A binder at this site has to cover exposed nonpolar side chains while accommodating the charges and backbone polar groups that lie among them. The target is the addiction module toxin RelE from the DPANN group, and the surface in question spans a helix and the neighbouring strands. All structures and binding effects here are computed rather than measured, so they may be mistaken.

Target sequence: MQDDKQIRVKYSPDFEKQLKDLRDAIKEKDSKFHRQLLTAVEREKDHLFINPHRGTQIPKRQIPKEYVVRYGVTNLWKINLPDYWRMVYTITGSELEIISILLEFMDHPTYDKKFGYRKK

Starting minibinder, 71 residues: SEEELDKELEEAYQRALSEFTPEEREALEKTRSFLFSQYPPREAKRKFLNFLKNERDAIKEYVEEKRKERQ

Computed backbone of the complex, before any changes:
């Protein structure tokens, strides 16, 4: 029997600002990396309309408390982007809909600082 | 009635907030702002209430960690 849930994708205000800043950076000084990053972000957003579970789920104990408090999330997922950037999102919804909320994307040093393999 | 349900929700919300210090409630304003940006008001308030109840320890640990970072 086919799943009838509606699939939606939304942006957090932070994600929206990051996209705007990325597009503005491309206009100001066009770089190959910035174009590759924007293309990848938009491609992964489109794929989440097909499969909300495309990412890797971050174990709850590894979710930084900053994300818990900033976004009120109970789950967090990551998707790899070019050059070791990461996009993070949360999944919410009901029996009738699945909503992926795209929260942030960030470079590798920032991700390691926030998520680190060993949190001390 | 809807008014009675909204009143009960508001009272539960205030009770849940009372378990947090002013500093913790200031940090929680970020959570509140996010949820109200993503959901209709009644749903946002219910989600925020559930968050306060279910993540009490994570909230308090976060605020304590932020305090230590300033030392």

Each variant is compared with the parent, meaning the best design so far. Edits always refer to binder residues.

S37W+F51N changes a helix 2 serine that grazes target P13 and a helix 3 phenylalanine resting on target V68 and G72. By prediction, this is probably a far worse binder. No reliable bound arrangement emerges. Crowding by tryptophan or a polar asparagine on a nonpolar patch could be responsible, but the two cannot be separated.

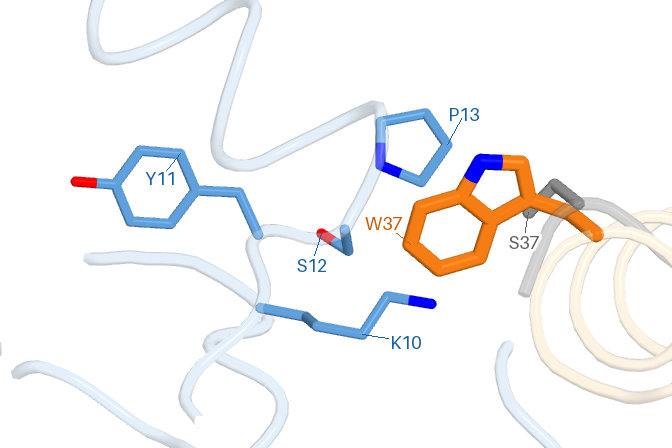
S37W beside target K10, Y11, S12 and P13, with the old side chain gray, the new one orange and target residues blue. These views use one predicted model apiece and draw its polar contacts as dashes; some don't hold up in repeat predictions, and the text doesn't count them.

A27I enlarges a helix 2 alanine that only just reaches target V69. It seems to help predicted binding and is carried forward. Isoleucine still makes only glancing contact, but binder K47 gains a hydrogen bond to target T92, and binder F51 now meets target V69. The benefit may come from a small shift in how the binder sits.

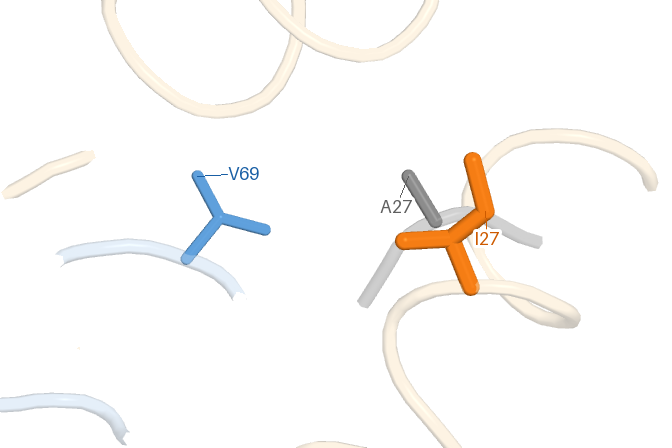
A27I beside target V69.

S37E+Y62E replaces the serine skimming target K10 and P13, along with a helix 3 tyrosine lying across target K65, E66 and V69. The computed consequence is greatly weakened binding, with no dependable pose. Trading a broad ring for a negative charge near target E66 is a plausible cause, though S37E may contribute.

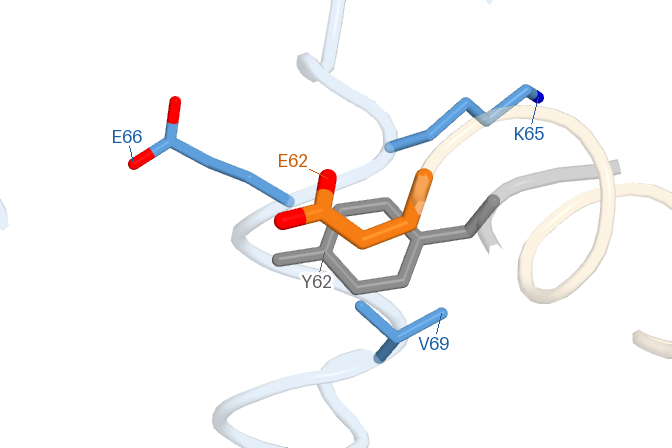
Y62E with target K65, E66 and V69.

F51V shrinks the side chain that now covers target V68, V69 and G72. Flag it as possibly making no difference to predicted affinity; the parent stays. Valine keeps only the G72 contact, while binder T31 gains a backbone-to-backbone hydrogen bond with target V69. That may offset the lost packing, and a ring here appears dispensable.

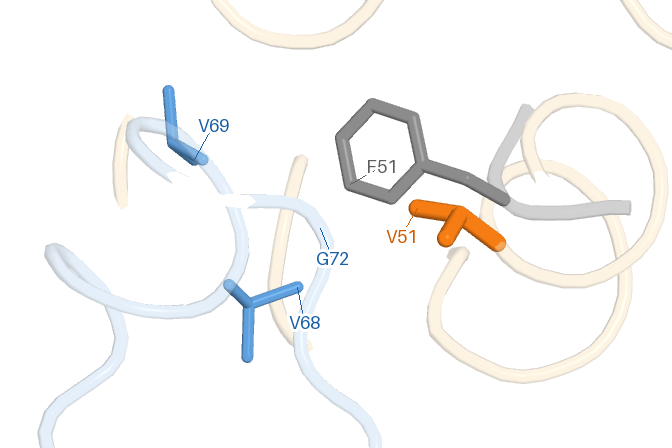
F51V with target V68, V69 and G72.

Y39D+Y62W alters a loop tyrosine that both presses against and hydrogen bonds to target T92, plus the tyrosine over target K65, E66 and V69. The modelled binder is likely far looser than the parent. It has no trustworthy pose to inspect. Aspartate may sacrifice loop packing, or tryptophan may fit poorly against the target helix.

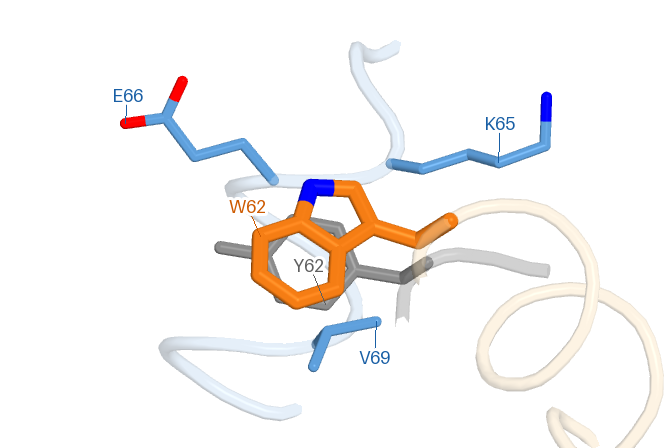
Y62W with target K65, E66 and V69.

Q38M replaces a helix 2 glutamine that touches target I101, hydrogen bonds to the backbone of target Y11, and bonds through its own backbone to target K10. Think of it as a large predicted upgrade, and it joins A27I in the parent. Methionine keeps the K10 bond, gives up the Y11 bond and nestles against target Y11, S12 and I101. A flexible nonpolar chain probably suits this spot because it costs less to remove from water than an amide does.

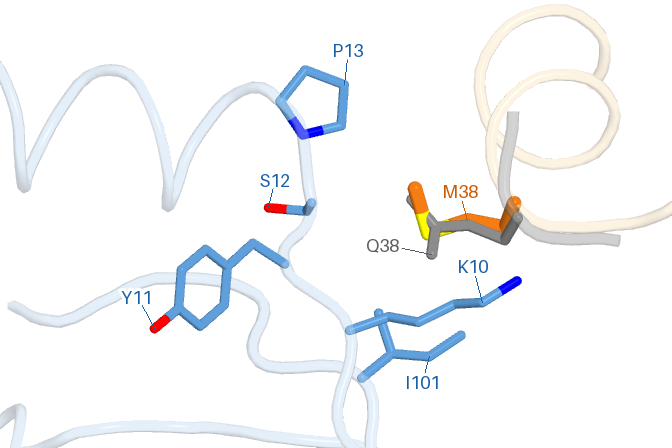
Q38M among target K10, Y11, S12, P13 and I101.

K47R+I59V makes two conservative edits in helix 3, where the lysine hydrogen bonds to target T92 and the isoleucine brushes target V69. The prediction is that this is probably a worse binder. Both contacts survive, and binder M38 gains packing on target K10. However, binder Y39 loses its packing on target T92, as does binder F51 on target V69. The cost may lie in disturbed neighbours, with neither edit singled out.

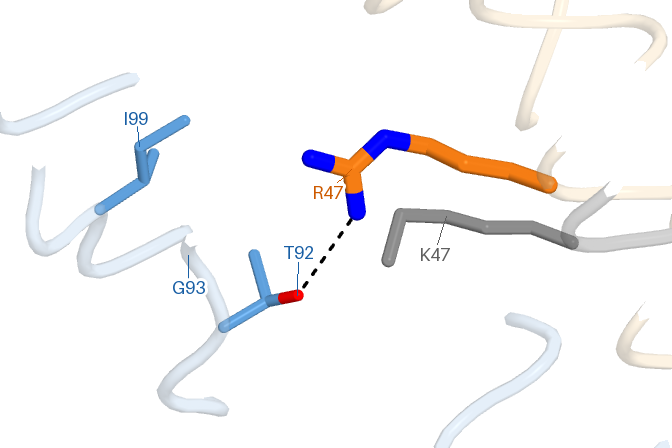
K47R with target T92, G93 and I99.

T31L+F51M changes a helix 2 threonine that sits against target V69 and hydrogen bonds to its backbone, plus the ring over target V68, V69 and G72. The pair seems not to matter for predicted binding and is not kept. Leucine meets target Y71, and methionine retains target V68. Elsewhere, gains such as binder I59 against target V69 and binder Y62 against target R70 may balance losses, which include the salt bridge from binder E55 to target K60.

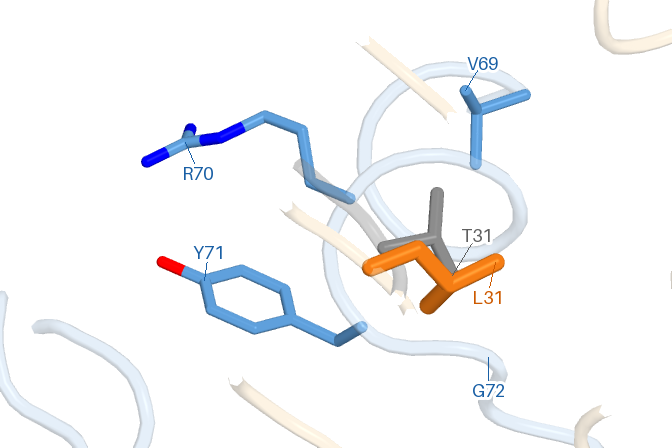
T31L with target V69, R70, Y71 and G72.

K30A+F51I trims a helix 2 lysine that grazes target R70 and again replaces the ring over target V68, V69 and G72. The expected consequence is weakened binding. Alanine skims target V69 and R70, isoleucine holds only target G72, and binder F34 loses target L103. Reduced packing may contribute, but valine at 51 gives up the same contacts without a penalty, so losing the ring is not a sufficient explanation.

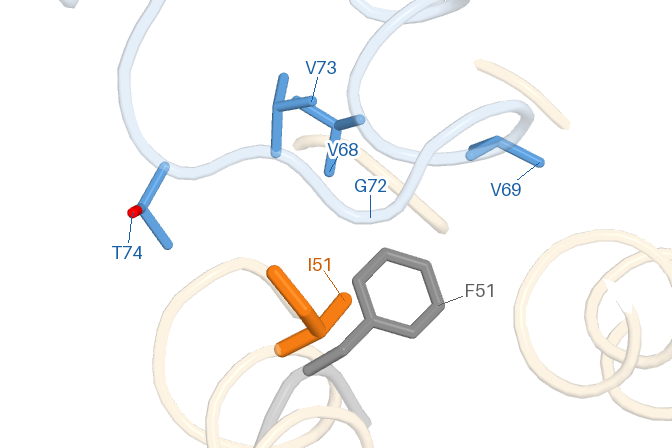
F51I with target V68, V69, G72, V73 and T74.

T31E puts a charge in place of the threonine that rests on target V69 and bonds to its backbone. Flag a possible large loss of predicted affinity. No convincing complex forms. Threonine can donate a hydrogen bond to a backbone carbonyl, whereas charged glutamate cannot. Since leucine is tolerated alongside F51M, burying the charge is a likelier problem than losing the hydroxyl.

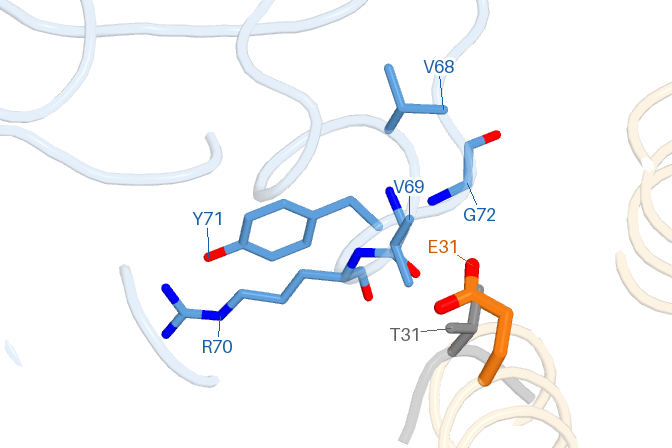
T31E laid onto the parent's pose, with target V68, V69, R70, Y71 and G72.

Y39L+F51Y replaces the loop tyrosine, now against target T92 and I101, and adds a hydroxyl to the ring over target V68, V69 and G72. The modelled binder is likely tighter than the parent, and both edits are carried forward. Leucine contacts target T92 and I99. The new tyrosine lies on target V69 and G72 and hydrogen bonds to the V69 backbone. Binder T31 also gains a bond to the backbone of target R70 and packing on target R70 and Y71, although a few contacts elsewhere disappear. Better pairing with the target backbone may explain the gain, but neither edit is tested alone.

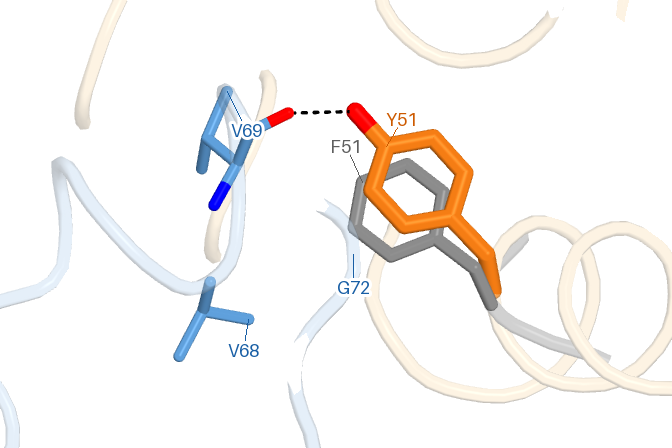
F51Y with target V68, V69 and G72.

E65K reverses the charge of a helix 3 glutamate in faint contact with target K65 (the matching number is coincidence). Think of it as neutral for predicted binding, leaving the parent unchanged. The new lysine finds no steady partner. Binder E43 gains contact with target G93, while binder Y62 loses target K65. This position is probably too peripheral for its charge to count for much.

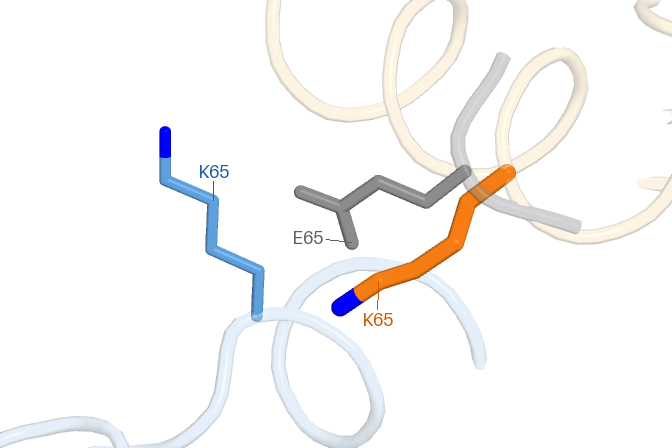
Binder edit E65K beside target K65.

M38E replaces the methionine that lies against target Y11 and I101 and bonds through its backbone to target K10. As computed, this is probably a worse binder. Glutamate loses that bond and only skims target K10, Y11, P13 and I101. The nearby lysine apparently cannot repay the cost of putting a carboxylate on a nonpolar patch.

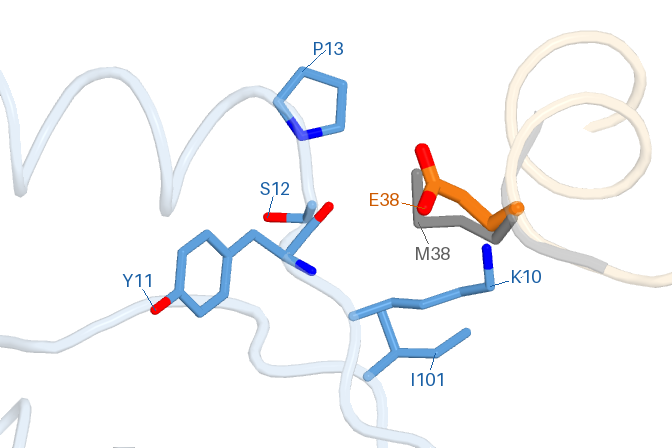
M38E among target K10, Y11, S12, P13 and I101.

M38F puts an aromatic ring in place of the same methionine on target Y11 and I101. It seems to hurt predicted binding badly. Phenylalanine contacts target K10, Y11 and I101, but the backbone bond to K10 is gone. Despite new contacts from binder K47 and Y51, binder T31 loses its hold on target R70 and Y71. The rigid ring may displace helix 2, which suggests that shape matters here as well as hydrophobicity.

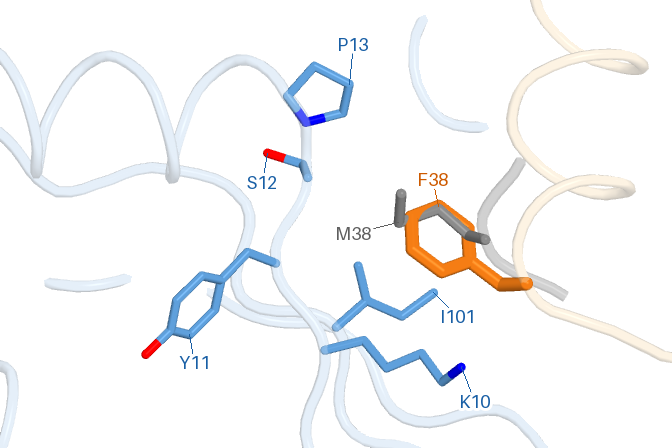
M38F among target K10, Y11, S12, P13 and I101.

E61W replaces a helix 3 glutamate that lies along target K65 and forms a salt bridge with it. The predicted consequence is preserved binding, and the parent stays. Tryptophan still rests on that lysine, but the bridge is lost, as are contacts from binder I59 to target V69 and binder Y62 to target K65. The bridge may be worth little in water, or the ring's packing may compensate.

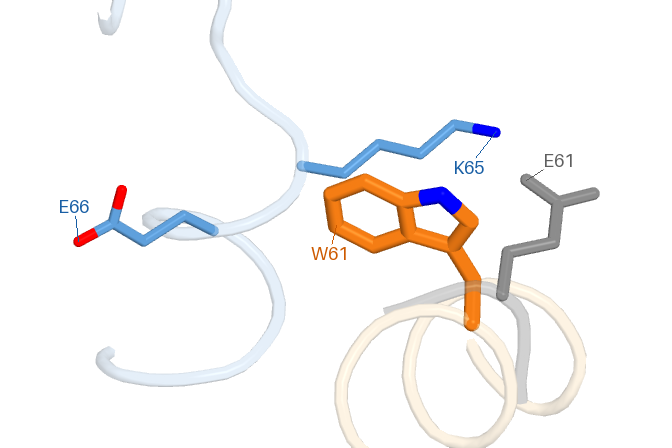
E61W with target K65 and E66.

E55L makes a helix 3 residue nonpolar where glutamate leans on target V68. Flag a possible loss of computed affinity. Leucine touches the same valine, so the contacts do not explain the result.

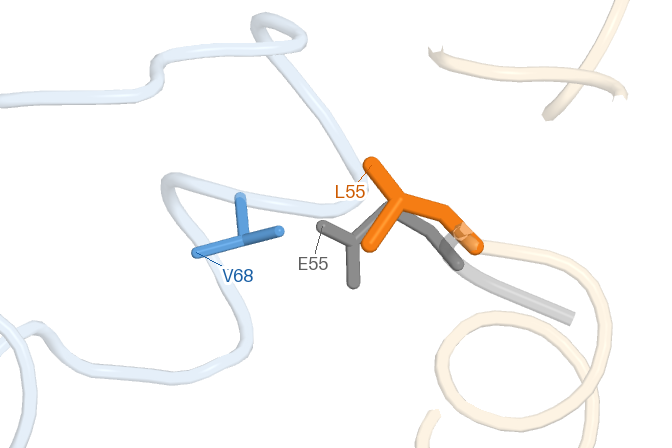
E55L beside target V68.

The best design overall is A27I+Q38M+Y39L+F51Y. It is predicted to bind far better than the start, with a confidently modelled interface.

Final sequence: SEEELDKELEEAYQRALSEFTPEEREILEKTRSFLFSMLPPREAKRKFLNYLKNERDAIKEYVEEKRKERQ

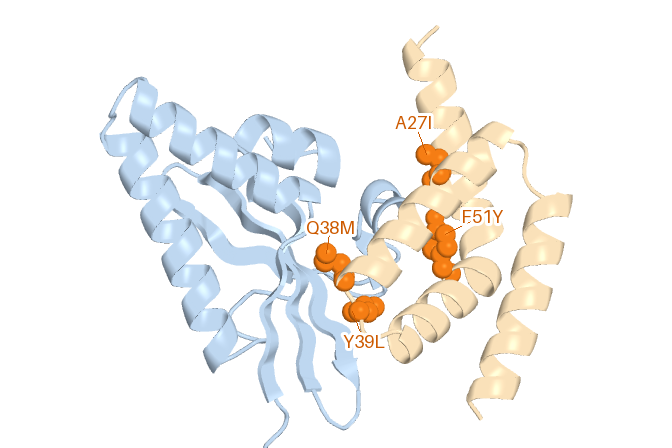
The final complex, with the target pale blue, the binder pale orange and side chains that differ from the start as orange spheres.

On the strand side of this site, the predictions favor flexible, nonpolar methionine at binder position 38, against target Y11 and I101. Nearby, binder L39 covers target T92 and I99, while binder F34, never edited, spans target S12, P13, Y71 and I101. Along the target helix, they favor a design in which binder T31 and Y51 can offer hydroxyls to the backbone around target V69, and binder Y62 covers target K65, E66, V69 and R70. Isoleucine at 27 appears to help indirectly, and the support for L39 and Y51 applies to the pair.

The predictions disfavor glutamate at binder positions 31 and 38, phenylalanine at 38 and leucine at 55. Edits at 37 and 62 deserve caution, though they appear only in pairs. Positions 61 and 65 look more permissive, so fit and backbone hydrogen bonding are expected to matter more than matching the charge of target K65.